A phenylalanine on one helix of the Hpt domain protein from Comamonadaceae marks the site considered here, a largely hydrophobic patch formed where several helices meet. The binder is a nanobody of 119 residues. All structures and binding outcomes below are computer predictions, and none has been measured.

Target sequence: MSQTPQPIYLSIERAMEFIGDANGVLSLLKTLQQTLSDDLPRLQELLDKGEVYAANRILHQLKGFTPVFCVDSLVELVVQVEGMSKHAEASELRTAYAQLSPQLEALRQEVLDHLSRHSAA

Starting nanobody: DVQLVESGGGLVQAGGSLRLSCAASGFTFDFYFMYWGRQAPGKGREWVSGIFVPLNAIAYASSVKGRFTISRDNAKNTLYLQMNNLKPEDTALYYCARKDITPDRPDYWGQGTQVTVSS

Predicted starting complex, target first:
């Protein structure tokens, strides 16, 4: 009888296939949680200020790690927005990021929820 | 050409230490999962420790946590595994490996270096 919602964006199965060790996955998820907590507010701030190049560097890092932890739909959107950040004006990028931001915030919460369940056990 | 060459293995008494090195060539460490695995005689491959470079995140298998330390030197393009308090069950062929986050890219591993821990 399941009492916890299944994650929408986080894929533990994918992480396990990539890492091959459950404790290794938990260790990397702790780092991922910290990274999302630091970088998502920073990314929003940079976009609000029109700092497109600095925003691209954070989006590039997201592109580098989301394939290991996330479902394809989120990975594809990250790749799309990261690609736009190389050429788009700041206003265009902010609009595209508005589609991505809620999914990354949901991912951050899903990682936190997973860690709290496995830290308590 | 991508190459991974391990060294530093040998025979050591239980409780002793060894430091393994993995010299890499043909790529830089920037966007990979770099890890150490091992294979004991008659057993399958076992993941030991890795660095997920995009997050700069380090992880250890539970059987080695607290005894082994993974590190790297970017200038030398070399991955290290410091192994302390070695036990006979650590006896294995140790290899370093590169796993690309891109699904279509091949994984690479070295030929390995033998570690033998006598009781």
């Amino acid at each position: 009888m399941s009492q916890t919602p299944q994650p929408i964006y986080l894929s533990i199965e994918r992480a396990m296939e990539f890492i091959g060790d459950a404790n290794g996955v938990l260790s990397l998820l702790k780092t991922l949680q910290q990274t999302l907590s630091d970088d998502l507010p920073r990314l929003q701030e940079l976009l609000d200020k029109g700092e497109v190049y600095a925003a691209n560097r954070i989006l590039h890092q997201l592109k580098g790690f989301t394939p290991v932890f996330c479902v394809d739909s989120l990975v594809e959107l990250v790749v799309q927005v990261e690609g736009m950040s190389k050429h788009a004006e700041a206003s265009e990028l902010r609009t595209a990021y508005a589609q991505l931001s809620p999914q990354l915030e949901a991912l951050r919460q899903e990682v936190l929820d997973h860690l709290s369940r496995h830290s308590a056990a | 050409d991508v190459q991974l060459v391990e060294s530093g293995g040998g025979l050591v008494q239980a409780g002793g230490s060894l430091r393994l090195s993995c010299a890499a060539s043909g790529f830089t460490f920037d966007f990979y999962f770099m890890y150490w695995g091992r294979q004991a005689p008659g057993k399958g491959r076992e993941w030991v420790s890795g660095i997920f470079v995009p997050l700069n995140a380090i992880a250890y298998a539970s059987s080695v946590k607290g005894r082994f330390t993974i590190s790297r030197d970017n200038a030398k393009n070399t991955l290290y595994l410091q192994m302390n308090n070695l036990k006979p069950e650590d006896t294995a062929l140790y290899y370093c490996a590169r796993k690309d986050i891109t699904p279509d890219r091949p994984d690479y591993w070295g030929q390995g270096t033998q570690v033998t821990v006598s009781s």

Residues are numbered sequentially along each chain, not by an antibody scheme. That phenylalanine is target Phe18, and all three CDR loops of the binder reach it. Each round makes replacements in the baseline, the best design so far, which at first is the starting nanobody.

## Round 1

In the binder's CDR1, Phe31 rests on target His60, and Phe33 on target Phe18 and Ile19. Does changing Phe31 to Leu and Phe33 to Pro leave affinity intact?

No, predicted affinity drops sharply, and the variant has no reliable placement on the target. Proline may distort the loop, but its effect cannot be separated from the loss of the ring at 31.

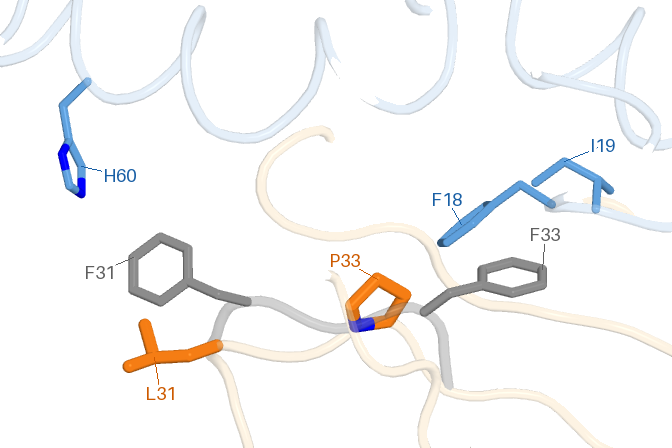
Phe31 to Leu and Phe33 to Pro are laid onto the baseline pose near target Phe18, Ile19 and His60, with old side chains gray, new ones orange and target residues blue. Only one of the repeated predictions is pictured each time, with dashes for its possible hydrogen bonds; some don't hold up in repeat predictions, and the text doesn't count them.

## Round 2

Binder Ile101, in CDR3, lies against target Gly64 and Val68. What would you expect from Ile101 to Arg, together with Phe31 to Leu beside target His60?

Expect much weaker binding. No dependable pose emerges. A long, charged arginine probably suits this nonpolar spot poorly, although Leu31 is common to both rounds so far and may share the blame.

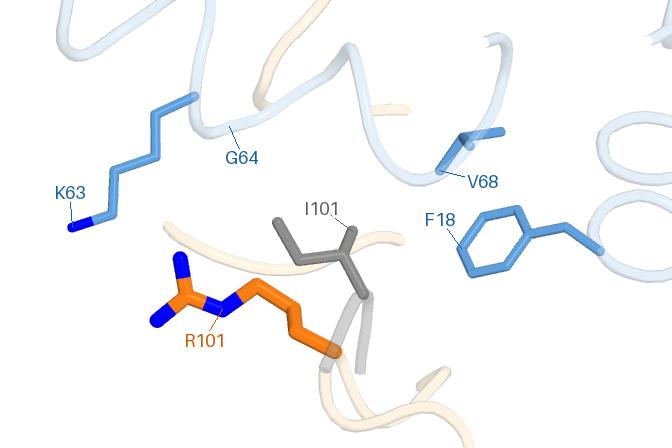
Ile101 to Arg is overlaid on the baseline pose beside target Phe18, Lys63, Gly64 and Val68.

## Round 3

Binder Ala59, in CDR2, touches target Gly24, while Ile101 meets target Gly64 and Val68. Does combining Ala59 to Tyr with Ile101 to Met weaken or strengthen the association?

It weakens the predicted association. Tyr59 now reaches target Ile19 and Asp21, and Met101 lies on Phe18 and Pro67. Both find new partners, so the cost may lie in a poorer fit of either the bulky ring or the flexible methionine.

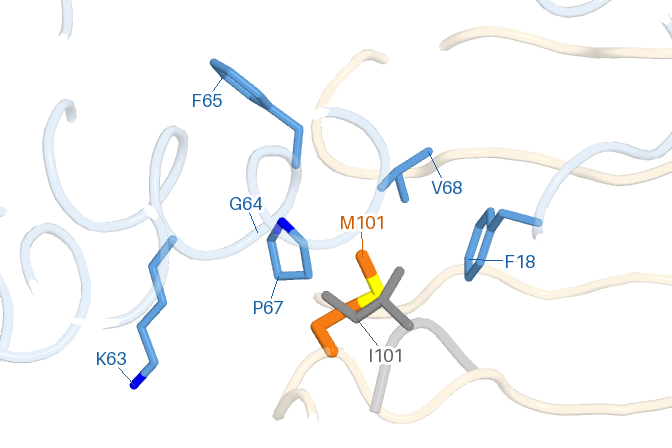
Ile101 to Met is shown among target residues including Phe18, Gly64, Pro67 and Val68.

## Round 4

Binder Phe52, in CDR2, nestles among target Phe18, Leu28, Phe65, Val68 and Phe69, and Phe33 covers target Phe18 and Ile19. Does affinity survive Phe33 to Val with Phe52 to Arg?

No, computed affinity falls steeply, and the binder's position becomes uncertain. Placing a charge in that hydrophobic cluster is a likely cause, though this pair alone cannot establish it.

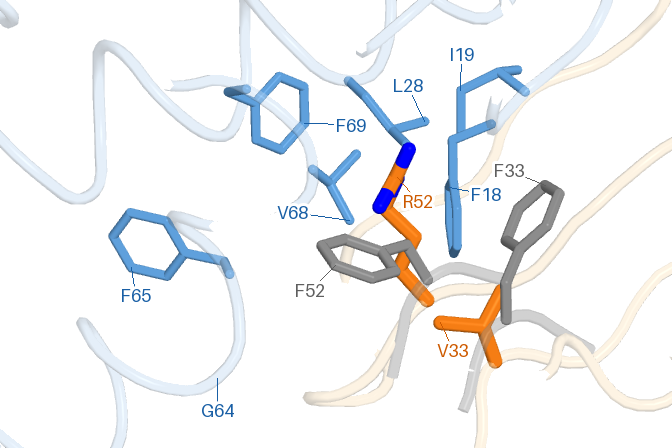
Phe52 to Arg and Phe33 to Val are superimposed on the baseline pose near target Phe18, Ile19, Leu28 and Phe65.

## Round 5

Binder Pro54, in CDR2, sits against target Gly64 and Phe65 and makes a backbone hydrogen bond to Gln61. What should follow from Pro54 to Ile, plus Phe33 to Thr over target Phe18 and Ile19?

Expect far weaker binding, with no trustworthy pose to inspect. Proline may hold the loop in shape for its hydrogen bond, and threonine offers less nonpolar surface than phenylalanine, so either replacement could be costly.

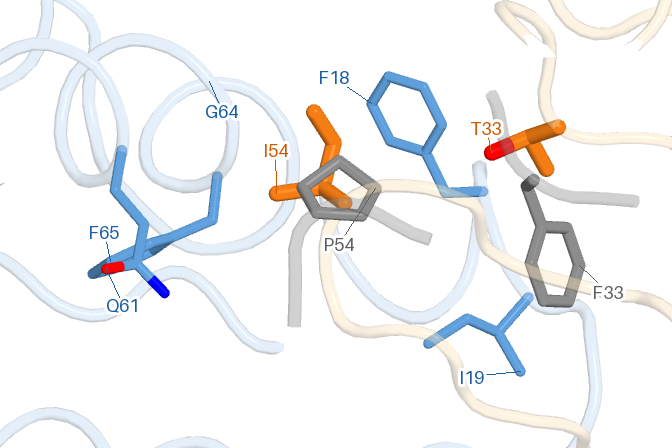
Pro54 to Ile and Phe33 to Thr appear with target Phe18, Ile19, Gln61, Gly64 and Phe65.

## Round 6

Binder Phe31 leans on target His60, whereas Val53 in CDR2 has no lasting contact with the target. Do Phe31 to Ser and Val53 to Pro loosen or tighten the association?

They loosen it in the prediction. Neither new residue holds a target contact, and binder Ile101 loses target Gly64. The missing ring against His60 could explain this, as could a proline that bends CDR2.

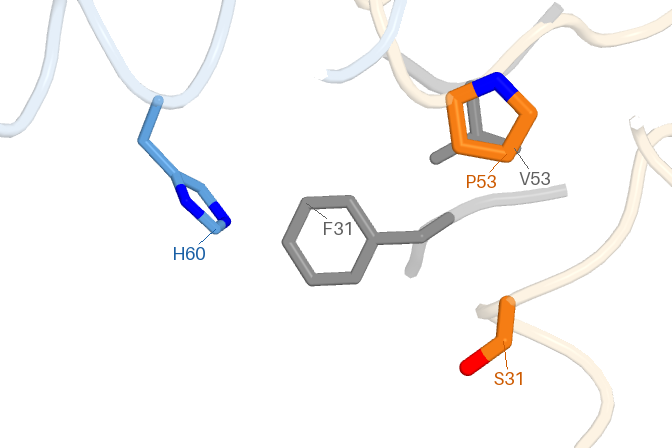
Phe31 to Ser and Val53 to Pro are drawn with target His60.

## Round 7

Binder Phe52 occupies the cluster of target Phe18, Leu28, Phe65, Val68 and Phe69. Does Phe52 to Arg, on its own, leave affinity intact?

No, predicted affinity drops greatly, and no convincing complex forms. This replacement is enough to produce a loss like that of round 4, presumably because these nonpolar side chains cannot compensate arginine for the water it sheds.

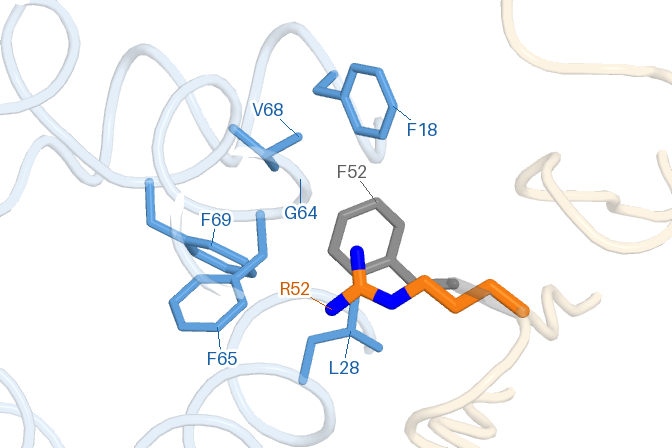
Phe52 to Arg is laid onto the baseline pose amid target Phe18, Leu28, Phe65, Val68 and Phe69.

## Round 8

Binder Ala57, in CDR2, fits against target Leu28 and Thr31, and Ile101 against target Gly64 and Val68. What would you expect of Ala57 to Tyr with Ile101 to Gln?

Expect much weaker binding. The pose is too uncertain to give contacts. Tyrosine may be too large for the space beside the helix, or polar glutamine may substitute poorly for isoleucine.

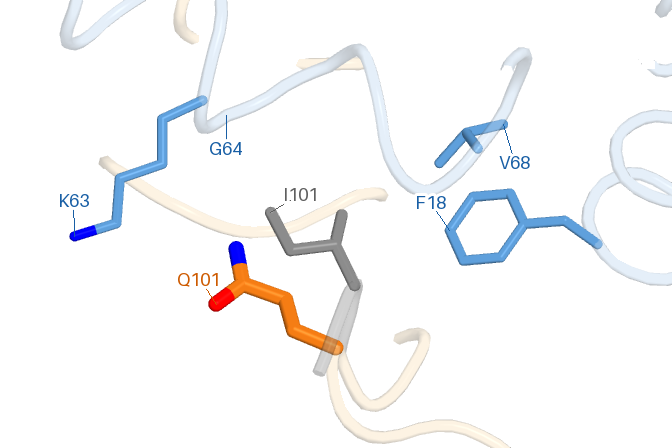
Ile101 to Gln is overlaid on the baseline pose near target Phe18, Lys63, Gly64 and Val68.

## Round 9

Binder Phe52 fills the target's hydrophobic cluster and shares target Val68 with Ile101. Does pairing Phe52 to Val with Ile101 to Gln weaken or strengthen the association?

It does neither: predicted binding is about the same, and the baseline stays. The pose shifts, leaving Val52 on target Phe65 alone and Gln101 on Lys63. Binder Phe33 gains target Leu28 and Val68, and binder Tyr35 gains Phe18, while Pro54 and Leu55 give up some packing. Neighboring rings seem to cover for the smaller valine. Since Gln101 is tolerated here, Tyr57 becomes the likelier culprit in round 8.

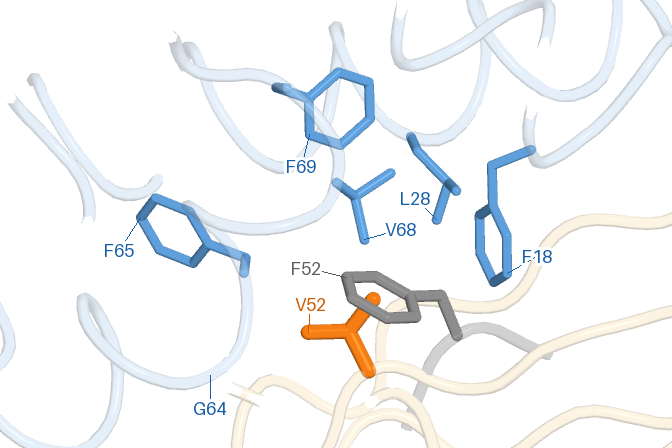
Phe52 to Val is shown with target Phe18, Leu28, Phe65, Val68 and Phe69.

## Round 10

Binder Phe33 lies across target Phe18 and Ile19. Does Phe33 to Leu leave affinity where it is?

No, predicted affinity actually increases, and this variant becomes the baseline. Leu33 touches the same target residues, so the contacts do not explain the gain. Its shape may simply settle more comfortably against them.

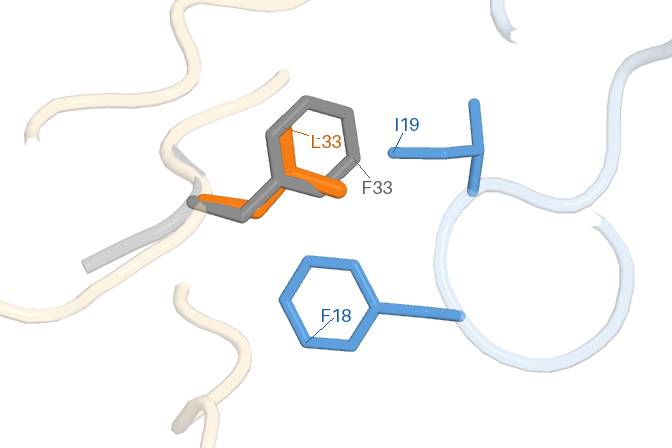
Phe33 to Leu is seen beside target Phe18 and Ile19.

## Round 11

In CDR2, binder Leu55 contacts target Leu32, Thr35, Phe65 and Phe69, while Ile58 only grazes target Ser27 and Leu28. What would Leu55 to Phe and Ile58 to Glu do?

Expect far weaker binding. Phe55 keeps target Thr35 and Phe65 but trades Leu32 and Phe69 for Gln61 and Leu62, and Glu58 just brushes Thr31. Some contacts form elsewhere, but others vanish, including that of binder Phe52 with target Phe18. The ring may fit leucine's niche badly and displace the loop, though the new charge could also contribute.

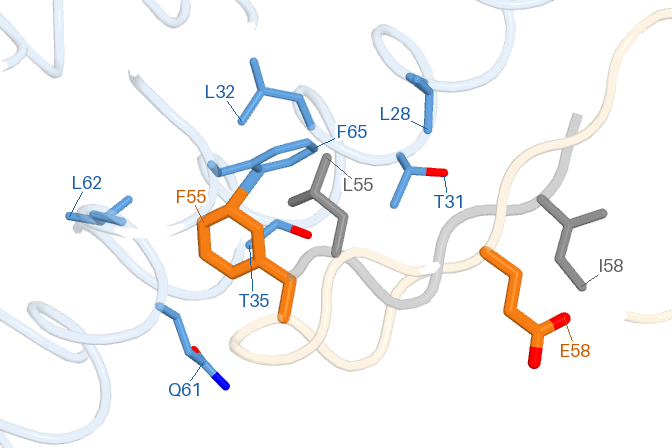
Leu55 to Phe and Ile58 to Glu appear with target Thr31, Leu32, Thr35, Gln61, Leu62 and Phe65.

## Round 12

Binder Arg105 and Asp107, in CDR3, make no persistent contact with the target. Do Arg105 to Ile and Asp107 to Glu weaken or strengthen the association?

They strengthen the modelled association, and both join Leu33 in the baseline. Neither new residue steadily touches the target. However, binder Lys99 gains hydrogen bonds to the backbone of target Glu17 and Phe18, and framework Trp47 gains one to that of Ile19, while binder Ala57 loses Leu28. The benefit is probably indirect, perhaps through a resettled CDR3, and cannot be assigned to either replacement.

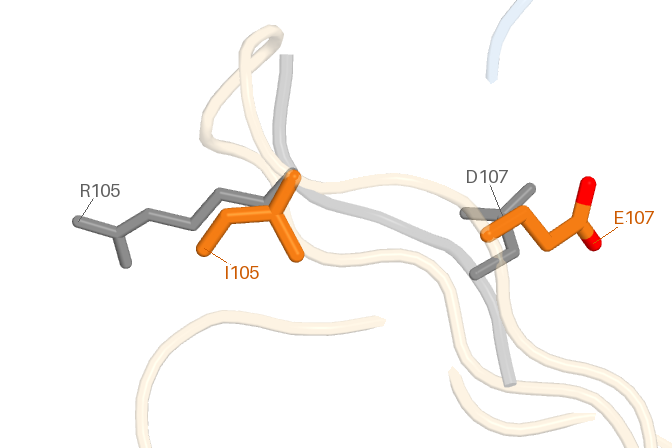
Arg105 to Ile and Asp107 to Glu are shown with no target residue near enough to draw.

## Round 13

Binder Phe52 still sits among target Phe18, Leu28, Phe65, Val68 and Phe69. Is affinity preserved by Phe52 to Gly?

No, computed affinity plunges, and the binder finds no reliable pose. Unlike valine, glycine leaves no side chain to meet the cluster, and it may also make CDR2 too flexible.

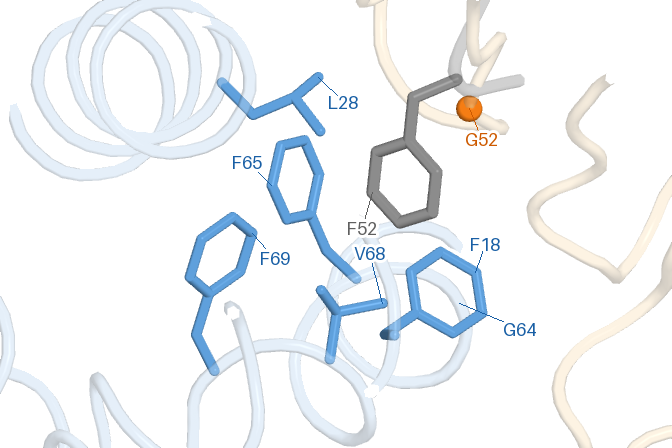
Phe52 to Gly is drawn among target Phe18, Leu28, Phe65, Val68 and Phe69.

## Round 14

Binder Ala57 rests on target Thr31, and Asp100 in CDR3 skims target Phe18. What would you expect from Ala57 to Asn and Asp100 to Ile?

Expect much weaker binding, again without a credible pose. Both larger residues tried at 57 accompany heavy losses, which suggests limited room, but neither is tested alone, and Asp100 may help shape CDR3.

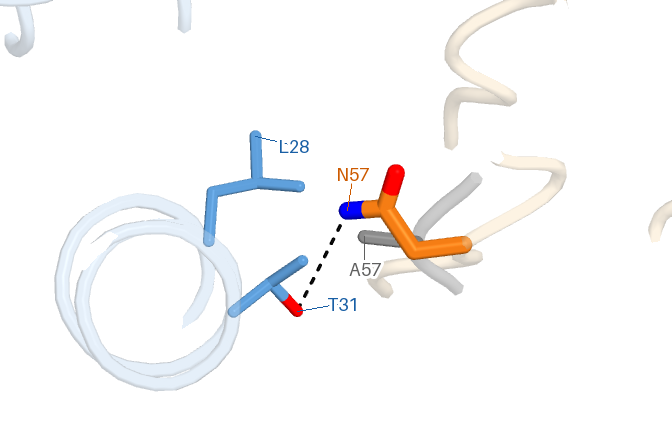
Ala57 to Asn is shown next to target Leu28 and Thr31.

## Round 15

Binder Phe52 and Leu55 together cover the hydrophobic patch, both touching target Phe65 and Phe69. Do Phe52 to Leu and Leu55 to Ala weaken or strengthen the association?

They weaken the predicted association greatly. Leu52 retains only target Phe65 and Val68, and Ala55 only Phe65. Binder Pro54 trades target Phe65 for His60, and Trp47 loses its hydrogen bond. Shrinking both side chains probably leaves too much of the patch uncovered.

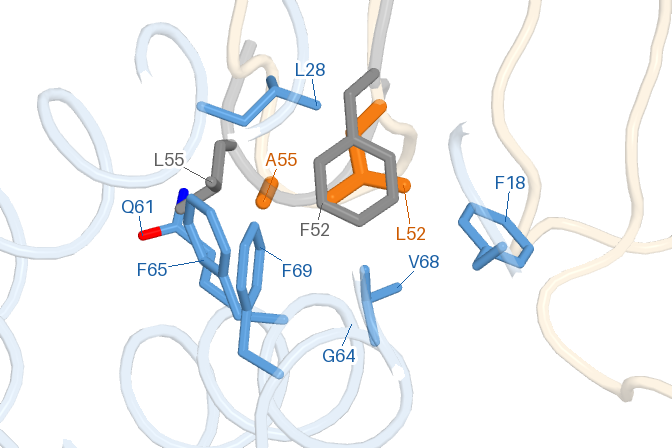
Phe52 to Leu and Leu55 to Ala appear with target Phe18, Leu28, Phe65, Val68 and Phe69.

## Round 16

Binder Leu33 touches target Phe18 and Ile19, while Ile105 has no stable partner on the target. Do Leu33 to Tyr and Ile105 to Phe leave affinity unchanged?

No, predicted affinity rises, and both are carried into the baseline. Tyr33 keeps the same partners, and Phe105 now reaches target Phe18 and Pro67. That added packing plausibly outweighs the loss of binder Trp47's hydrogen bond and of Ile101's contact with target Gly64, although Tyr33 may contribute too.

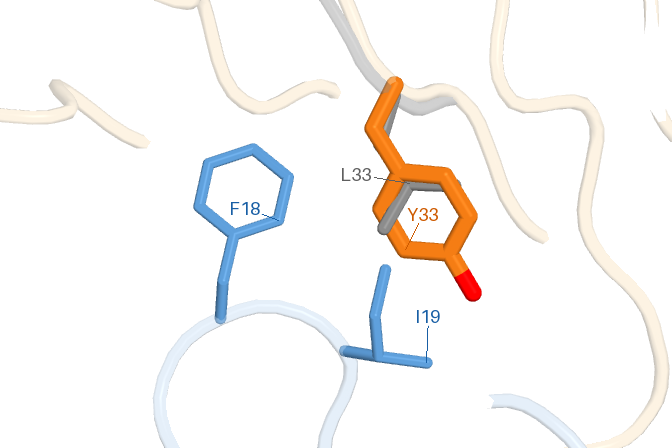
Leu33 to Tyr is seen with target Phe18 and Ile19.

## Round 17

Binder Ala59 lightly brushes target Gly24 and Ser27, and Ile101 now lies on target Phe18, Pro67 and Val68. What should Ala59 to Val and Ile101 to Leu bring?

Expect weaker binding, so the baseline stands. Val59 meets target Ser27 and Leu28, and binder Phe31 gains Gln61, but Leu101 keeps only Phe18. Isoleucine's branching may suit Pro67 and Val68 better, or valine may crowd the helix.

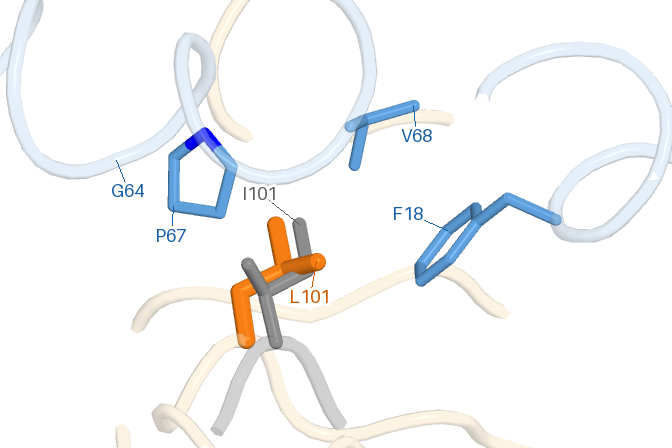
Ile101 to Leu is drawn with target Phe18, Gly64, Pro67 and Val68.

## What the target wants

The best design of the series comes from round 16. It differs from the start by Phe33 to Tyr, Arg105 to Phe and Asp107 to Glu, and is predicted to bind far better, with a confidently modelled interface.

Its sequence: DVQLVESGGGLVQAGGSLRLSCAASGFTFDFYYMYWGRQAPGKGREWVSGIFVPLNAIAYASSVKGRFTISRDNAKNTLYLQMNNLKPEDTALYYCARKDITPDFPEYWGQGTQVTVSS

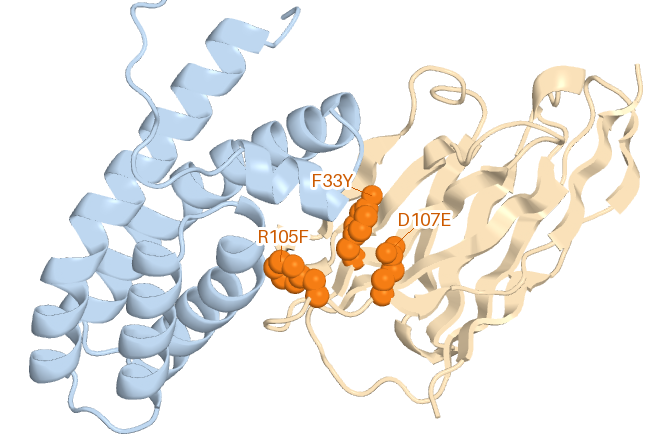
The whole final complex shows the target in pale blue and the binder in pale orange, with side chains that differ from the start as orange spheres.

The predictions favor a binder that surrounds target Phe18. Binder Tyr33, Phe52, Lys99, Ile101 and Phe105 all lie against it, and Lys99 also hydrogen bonds to the target backbone at Glu17 and Phe18. Position 33 does well with leucine, or with tyrosine when 105 is phenylalanine, and no variant replacing Ile101 improves on its baseline.

In CDR2, they favor Phe52 and Leu55 over target Phe65 and Phe69, Pro54 with its backbone bond to target Gln61, and small alanines at 57 and 59. In CDR1, they favor keeping Phe31 against target His60. Residues outside the interface also deserve attention, since replacing them can alter contacts elsewhere.

The clearest things to avoid are arginine and glycine at binder position 52. On the less certain evidence of paired replacements, the predictions also disfavor shrinking 52 and 55 together, enlarging 55, 57 or 59, placing a charge at 101, and introducing proline at 33 or 53.